Fitting a minibinder to a Sel1 repeat protein

How does a small helical protein grip a surface where greasy patches lie right beside charged side chains? Covering leucines and tyrosines is rewarding, but covering a glutamate or lysine strips away its water, a cost that a polar partner must repay. That is the problem posed by our target, a Sel1 repeat family protein from Sporofaciens musculi. Nothing here is measured in a lab: every structure and every effect comes from computer prediction.

The target sequence: MVSTKGEEDYRNGHRCLMTSNSYNLRDAMIYFEKAADEGHIEAAFQLGYLYLAGEPQIARNCEKALSCFEKCAEAGMSKAKYEVAKFYLEGIGVESDEKKAFELLVEAFREGFYLASGELYKCYEKGKGTEVDIDKALEYNGYARQMGLQGAEVDFIHLAALKNPNINEEGKLIY

The 63-residue starting binder: MSRIEVLKWMKDRVKNSSPSSDELLEVIDEAIKKLKEHPQNDEDAEKAYRKALRKFLLFQSKQ

Computed backbone of the complex, before any changes:
Amino acid sequence: MVSTKGEEDYRNGHRCLMTSNSYNLRDAMIYFEKAADEGHIEAAFQLGYLYLAGEPQIARNCEKALSCFEKCAEAGMSKAKYEVAKFYLEGIGVESDEKKAFELLVEAFREGFYLASGELYKCYEKGKGTEVDIDKALEYNGYARQMGLQGAEVDFIHLAALKNPNINEEGKLIY
Amino acid sequence: MSRIEVLKWMKDRVKNSSPSSDELLEVIDEAIKKLKEHPQNDEDAEKAYRKALRKFLLFQSKQ
């Protein structure tokens, strides 16, 4: 359970974000750090993005960003599981671990965070953390296309060609 | 990881939200454009990046 002080600090950080000045992001980060230290999960999630993004007054720190998102994922936040998975897929702030990333993506997707489909279809196509399975890749690509994820339509053409050798990379029949 | 790659991560979040925000998508795209035009330490590109990040965090807090 988050403390009353944790909730106050979170709301103060949010108030800083609503202020249009040169220090609003740094001031927000200071409050979100306090709130996160008091167990506030939404503050930890916001803080993760501040460390990931960085700006002149916030030193970019991918290790701290990952730590923030991991705290959120352990609390059951599905969107944080997705973020942690991307860190492990790309080795950002951590040694790459494609199997851990794949498992987190499956968890996030099953919990309703369907943005995970965009990474899952690539995992099944390339064998990242799972065996190559083009049928599964096509299935998750379908969810990704339904959500309008960039590149999913082009990738569908590519995936379809892998399943049907009579279709070229442009989705056109060849003899 | 580049700032443009961070902005694209944010953009995917906004496009995947219900409701989405066309205004925020335009702010993010403007930041990407300015960073591509001015790859090093440009004051306007920095302002655009900070604006996109701030608006994204505000957007996320309402989800």
């Amino acid at each position: 359970m988050v403390s009353t002080k944790g909730e106050e600090d979170y709301r103060n950080g949010h108030r800083c974000l609503m202020t249009s000045n040169s220090y609003n992001l740094r001031d927000a980060m200071i409050y979100f750090e306090k709130a996160a230290d008091e167990g506030h999960i939404e503050a930890a999630f916001q803080l993760g993005y501040l460390y990931l993004a960085g700006e002149p007054q916030i030193a970019r720190n991918c290790e701290k960003a990952l730590s923030c998102f991991e705290k959120c994922a352990e609390a059951g936040m599905s969107k944080a599981k997705y973020e942690v998975a991307k860190f492990y897929l790309e080795g950002i702030g951590v040694e790459s671990d494609e199997k851990k990333a794949f498992e987190l993506l499956v968890e996030a997707f099953r919990e309703g965070f369907y943005l995970a489909s965009g990474e899952l279809y690539k995992c099944y196509e390339k064998g990242k953390g799972t065996e190559v399975d083009i049928d599964k890749a096509l299935e998750y690509n379908g969810y990704a296309r339904q959500m309008g994820l960039q590149g999913a339509e082009v990738d569908f053409i590519h995936l379809a060609a892998l399943k049907n050798p009579n279709i070229n990379e442009e989705g056109k029949l060849i003899y | 990881m580049s700032r443009i790659e961070v902005l694209k991560w944010m953009k995917d979040r906004v496009k995947n939200s219900s409701p989405s925000s066309d205004e925020l998508l335009e702010v993010i795209d403007e930041a990407i454009k300015k960073l591509k035009e001015h790859p090093q330490n440009d004051e306007d590109a920095e302002k655009a990046y900070r604006k996109a990040l701030r608006k994204f965090l505000l957007f996320q807090s309402k989800q």

The binder meets the target mainly with its first and third helices. Each step mutates the baseline, the best design so far, which begins as this starting binder. Mutations are always in the binder, and take care: both chains have a Y49.

We begin with W9→R, L53→M and L58→I. W9 lies against target L52, K86, F87 and I92, L53 against target L25 and A53, and L58 against target H14 and L17. What affinity change is expected? A large decrease. R9 forms salt bridges with target E83 and E90 but leaves the hydrophobic residues, while M53 keeps its partners and I58 trades H14 for M18. Charge pairs may be poor compensation for a ring, though the three effects are entangled.

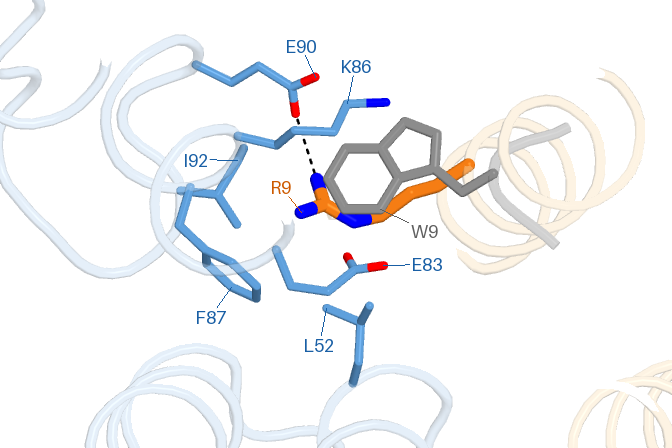
W9→R near target L52, E83, K86, F87, E90 and I92, with the old side chain gray, the new one orange and target residues blue. The close-ups each come from a single predicted structure, whose polar contacts are dashed; only those that persist from model to model count as bonds in the text.

Take V6→A, R13→Y and Y49→W. V6 and binder Y49 touch target A53, the tyrosine also hydrogen-bonding to its backbone. R13 bonds to target Y49, rests on Y82 and pairs with E83. Is affinity likely to be gained or lost? Lost, and heavily. A6 only grazes the target, Y13 shifts to target K79 and F113, and W49 lacks the hydrogen bond. The missing polar links plausibly contribute.

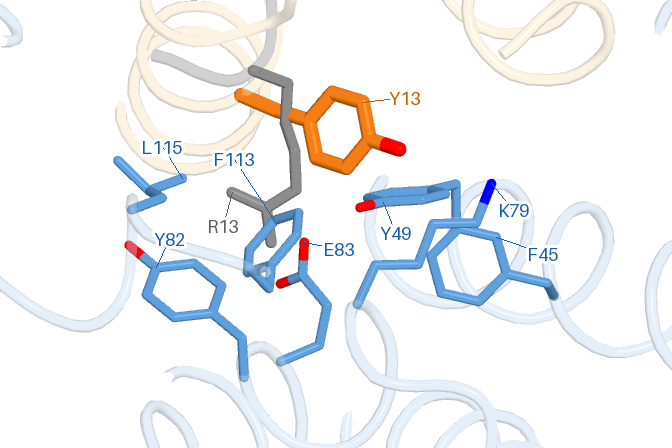
R13→Y among target Y49, K79, Y82, E83 and F113.

Now try V6→P alone, in the first helix over target A53. Will the binder engage more strongly? No, about as strongly, the prediction says, so valine stays. P6 still touches A53. Proline is similarly compact, and probably does little harm so near the start of a helix.

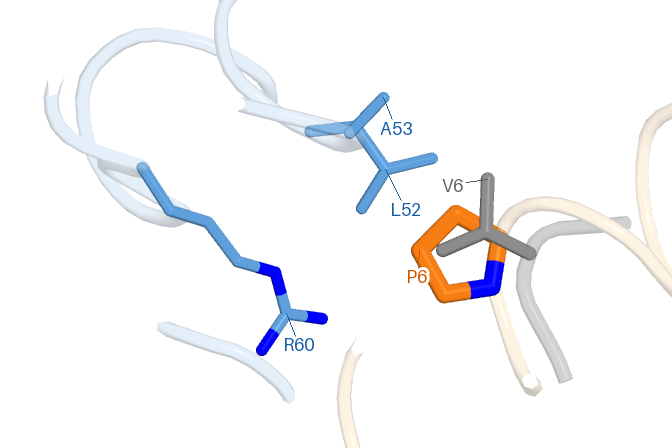
V6→P beside target L52, A53 and R60.

F56→W enlarges a third-helix ring that leans on target Y49. Does that tend to improve or spoil predicted binding? It seems to do neither, and we keep phenylalanine. W56 meets the same tyrosine and nothing more, so the extra surface apparently goes unused.

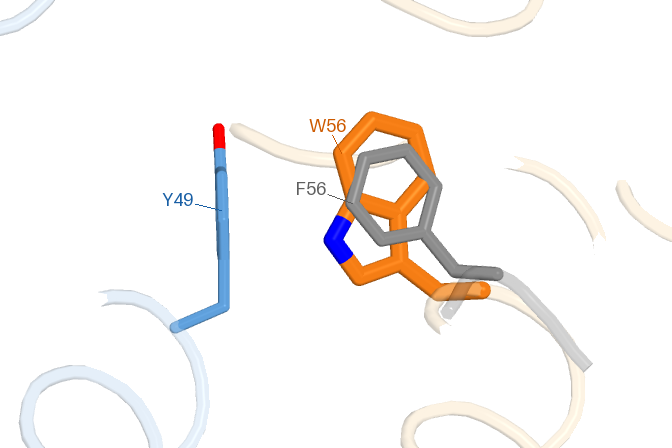
F56→W next to target Y49.

Consider Y49→V, R50→L and L58→R. Binder Y49 bonds to target A53, R50 lies along target L25 and E55, and L58 covers target H14 and L17. Is binding improved, impaired or maintained? Likely impaired. V49 hardly reaches the target and L50 loses L25, although R58 bonds to the backbone of target L17. Thinner coverage around A53 and L25 may be the cost.

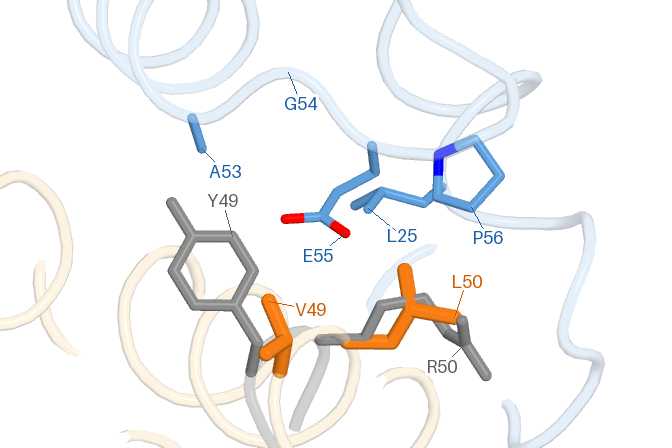
R50→L and Y49→V near target L25, A53, E55 and P56.

W9→D stands alone, replacing the ring against target L52, K86, F87 and I92. How should it rank against the baseline in predicted binding? Far below. D9 pairs with target K86 but sits near the like charge of E83, and the hydrophobic contacts vanish. With either charge now having fared badly here, the ring's packing looks like what matters.

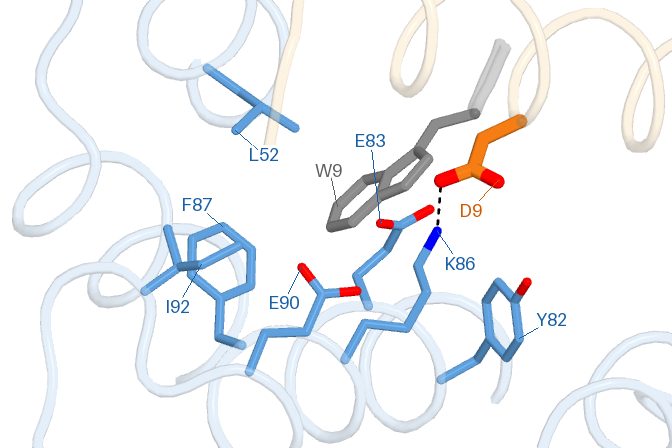
W9→D facing target L52, E83, K86, F87 and I92.

Next come L53→R, R54→K and F56→S. L53 touches target L25 and A53, R54 lies on target L17 and bonds to its backbone, and F56 meets target Y49. What should happen to affinity? A steep fall is predicted. R53 brings a charge to the same nonpolar partners, K54 moves to the backbone of target S20, and S56 has no lasting contact. Together they probably weaken the third helix's greasy face.

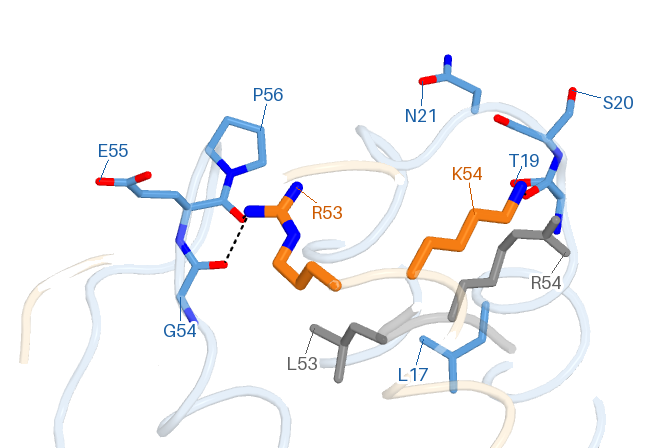
L53→R and R54→K near target L17, S20, N21 and E55.

Suppose we make M10→W, R54→Y and L58→N. M10 rests on target Y49, while R54 and L58 share target L17, with L58 also reaching H14. Would we expect a gain or a loss? A large loss. W10 moves to target A53, Y54 contacts target L17, Y23 and L25 without the backbone bond, and N58 comes away. V6 and W9 each lose a contact too, suggesting that the bulkier W10 nudges the first helix.

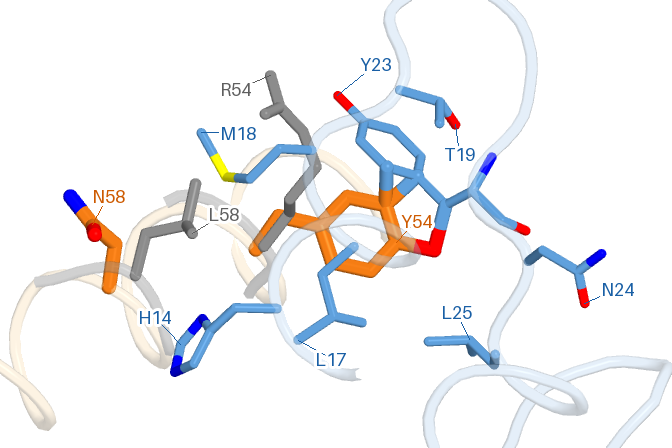
R54→Y and L58→N around target H14, L17, Y23 and L25.

L57→P changes a residue nestled among target L17, Q46 and L50, whose backbone hydrogen-bonds to Q46. Will the binder hold more strongly? No, much less strongly, by prediction. The variant cannot be placed on the target with confidence. Proline removes leucine's reach and has no backbone NH, so it may disrupt both packing and helix.

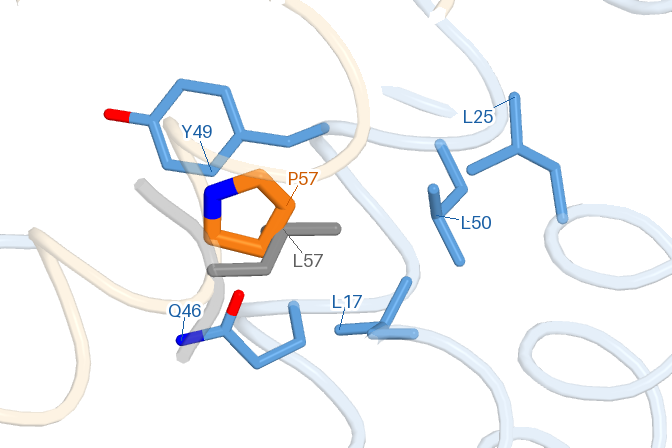
L57→P beside target L17, Q46 and L50.

Y49→H alters the binder ring that touches target A53 and bonds to its backbone. Does this help or spoil modelled binding? It helps, and the variant becomes the baseline. H49 stays on A53 and now hydrogen-bonds to target E55, although R13 loses its bond to target Y49. Histidine seems to combine packing with a well-placed polar atom, a combination that neither tryptophan nor valine showed.

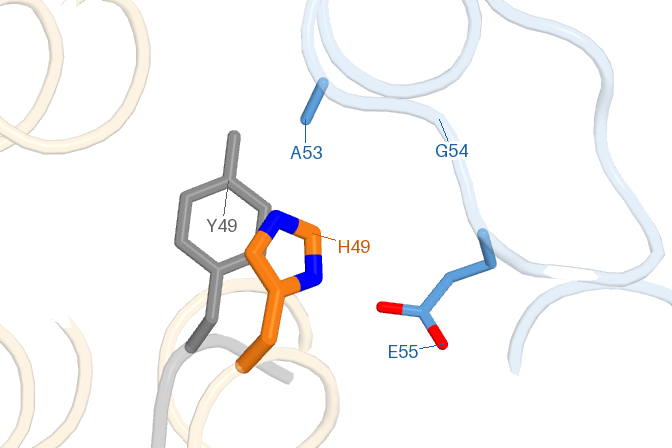
Y49→H beside target A53, G54 and E55.

With H49 in place, try F56→H, L57→A and L58→I. F56 meets target Y49, L57 sits among target L17, Q46 and L50, and L58 adjoins L17. Does binding rise, fall or hold? It likely falls sharply. No reliable arrangement of the complex emerges, so there are no contacts to read. Shrinking L57 is a reasonable suspect, but it is not isolated.

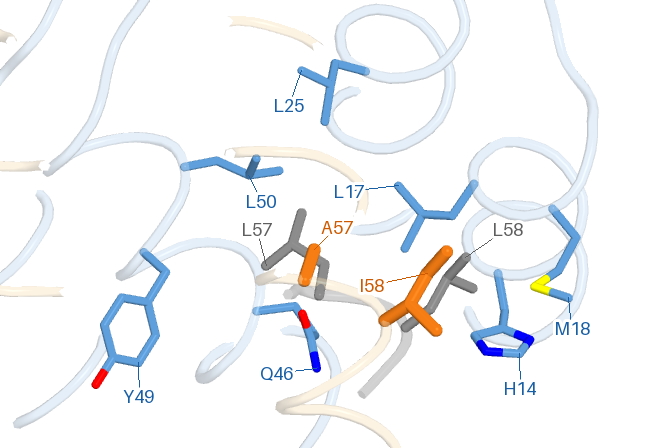
L57→A and L58→I near target H14, L17, Q46 and L50.

Now take H38→L, Q60→N and S61→A. H38 is in a loop with no regular target contact, Q60 skims target residues including F45 and Q46, and S61 bonds to target H14. Where does the prediction rank this variant? Above the baseline, so all three are carried forward. N60 hydrogen-bonds to target Q46, A61 gives up the H14 bond, and L38 remains off the interface. The shorter amide may fit Q46 better, but no single mutation can claim the gain.

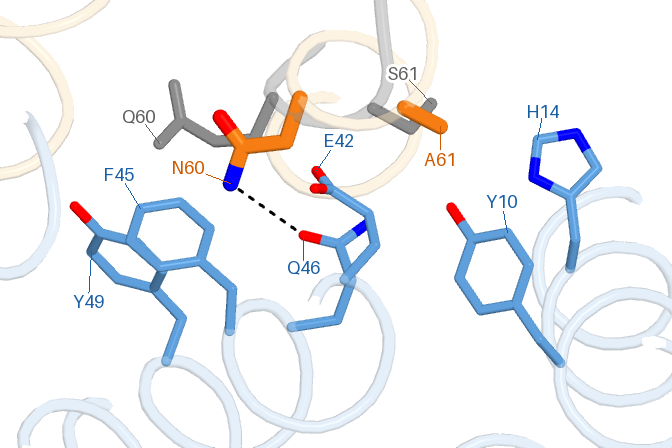
Q60→N and S61→A near target Y10, H14, F45 and Q46.

Consider W9→I, V27→I and L58→I. In this baseline W9 also touches and hydrogen-bonds to target E83. V27, in the second helix, stays clear of the target, and L58 touches target L17. What change in affinity is expected? A decrease. I9 retains only target K86, I27 still makes no contact, and I58 adds target M18. Isoleucine is probably too small to span the ring's patch.

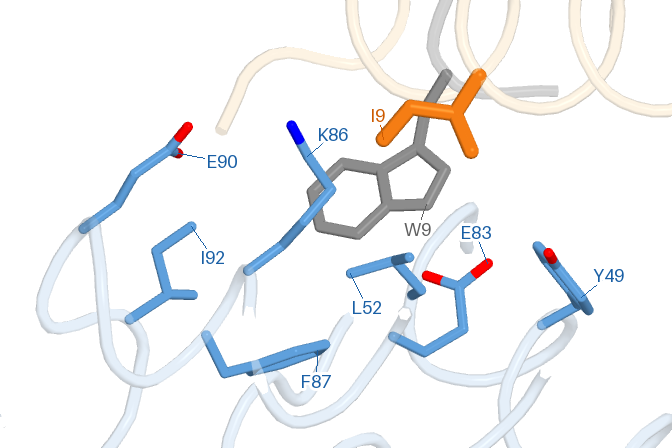
W9→I near target L52, E83, K86, F87 and I92.

Then come M1→A, R54→Y and L57→M. M1 touches target I92 and bonds through its backbone to target R60, R54 lies on target L17 and L25, and L57 sits by target L17, Q46 and L50. Is a gain or a loss likely? A heavy loss. A1 drops the R60 bond, and W9 and R13 shed contacts, yet Y54 and M57 keep their partners and add target S20 and F32, respectively. The contacts do not readily explain so large a drop.

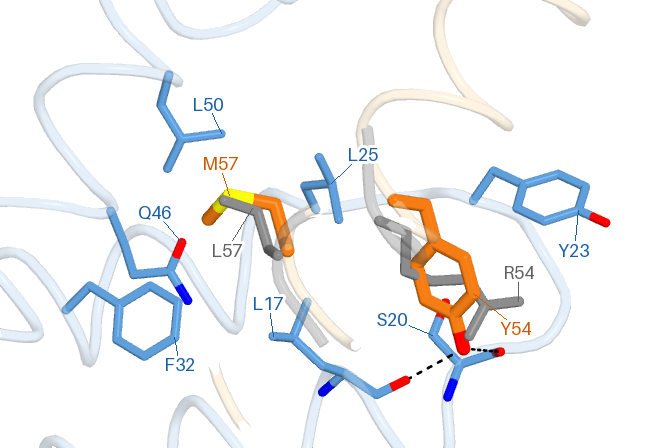
L57→M and R54→Y among target L17, S20, L25, F32, Q46 and L50.

Try R13→E, R50→M and L58→I. R13 and R50 now form salt bridges with target E83 and E55, respectively, and L58 touches target L17. Will engagement be stronger? No, it is predicted to be far weaker. E13 pairs with target K79 but faces the like charge of E83, M50 cannot form a salt bridge, and I58 again adds target M18. Leaving both target glutamates without their arginines is a likely cause.

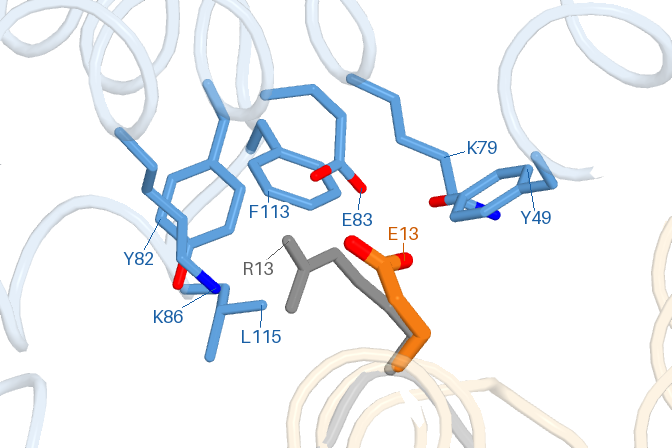
R13→E among target K79, Y82, E83 and K86.

K15→E reverses a first-helix charge that has no settled target partner. Does it improve or spoil predicted binding? Apparently neither, so lysine stays. E15 only brushes target Q150, and a charge facing mostly water probably matters little.

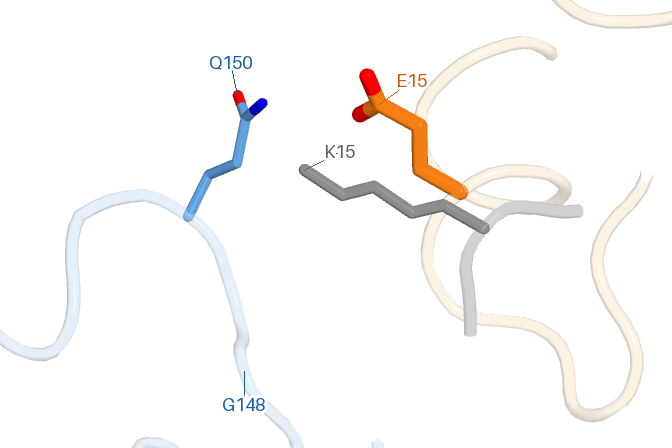
K15→E near target G148 and Q150.

Take M10→S, L57→H and A61→R. M10 rests on target Y49, L57 sits among target L17, Q46 and L50, and A61 grazes target Y10, H14 and Q46. Is binding improved, impaired or maintained? Likely impaired, and severely. The prediction finds no dependable placement. Two hydrophobic contact residues turn polar at once, and either could contribute.

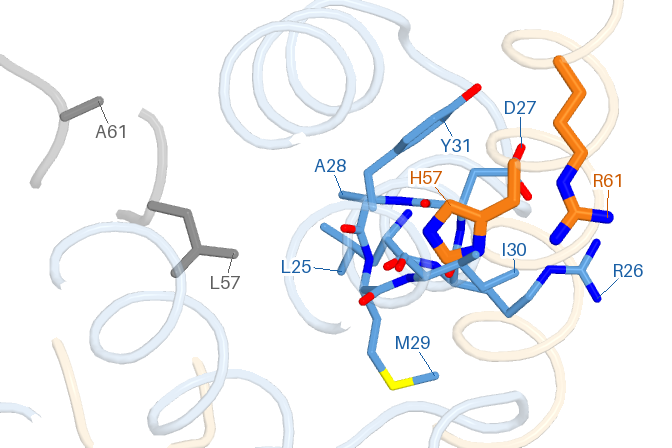
L57→H and A61→R, with the variant laid onto the earlier design's pose, and target residues L25 through Y31 drawn.

Suppose we make F56→Y, L57→E and L58→I, along the stretch covering target Y49, L50, Q46 and L17. How does it rank in computed binding? Far below the baseline. Once more the binder's position is uncertain. Burying a carboxylate between target leucines should be costly, which makes E57 the likeliest, though unproven, cause.

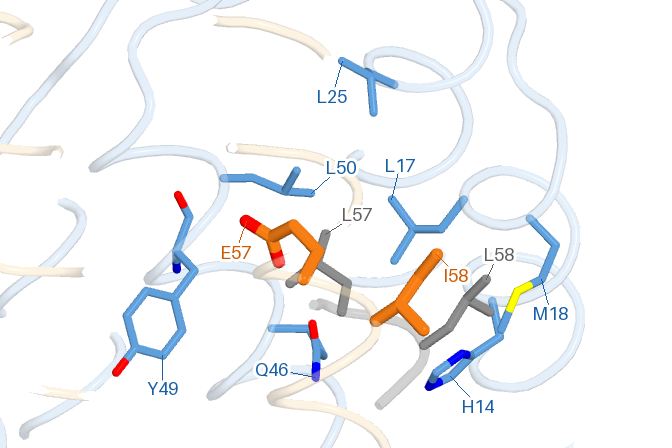
L57→E and L58→I near target H14, L17, Q46 and L50.

Now make W9→I by itself, replacing the ring that contacts target L52, E83, K86, F87 and I92. What is the expected affinity change? A decrease. I9 holds no lasting contact, so this mutation alone is enough to lower predicted binding. Being hydrophobic is evidently insufficient, and tryptophan's breadth seems to count.

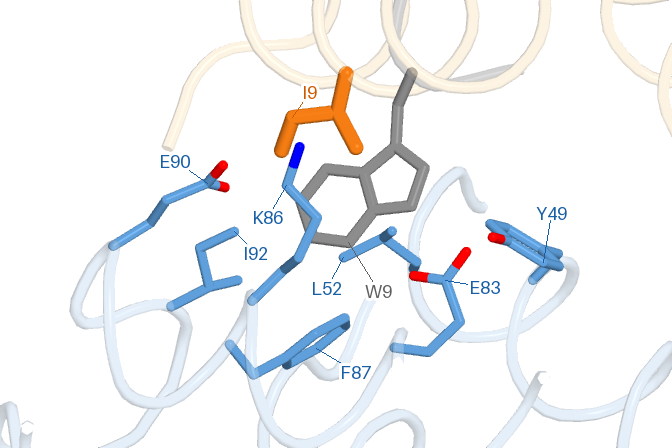
W9→I facing target L52, E83, K86, F87 and I92.

The best design overall carries Y49→H, H38→L, Q60→N and S61→A. It is predicted to bind better than the start, with a confidently modelled interface.

Its sequence: MSRIEVLKWMKDRVKNSSPSSDELLEVIDEAIKKLKELPQNDEDAEKAHRKALRKFLLFNAKQ

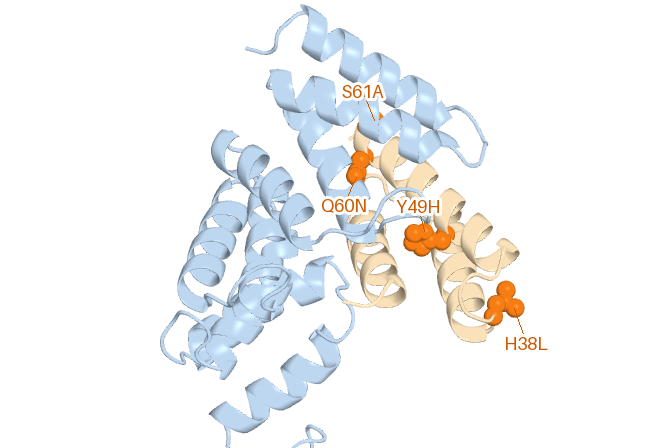
The whole final complex, with the target pale blue, the binder pale orange and side chains that differ from the start as orange spheres.

So what does this target want? The predictions favor two hydrophobic anchors: tryptophan at binder position 9, spread over target L52, K86, F87 and I92, and leucine at 57, among target L17, Q46 and L50. Every variant replacing either scores lower in predicted binding, though only proline is tried alone at 57. Around them, the favored design keeps nonpolar side chains at 6, 10, 53 and 58, and an aromatic ring at 56.

At the polar edges, the predictions favor histidine at 49, touching target A53 and bonding to E55. With less certainty, since these change only in groups, they favor arginines at 13 and 50 for target E83 and E55, arginine at 54 for the L17 backbone, and asparagine at 60 for Q46. Positions 6, 15 and 56 each tolerate the one change tried alone. What the predictions discourage is shrinking or charging an anchor, putting proline at 57, and trading broad packing for a salt bridge.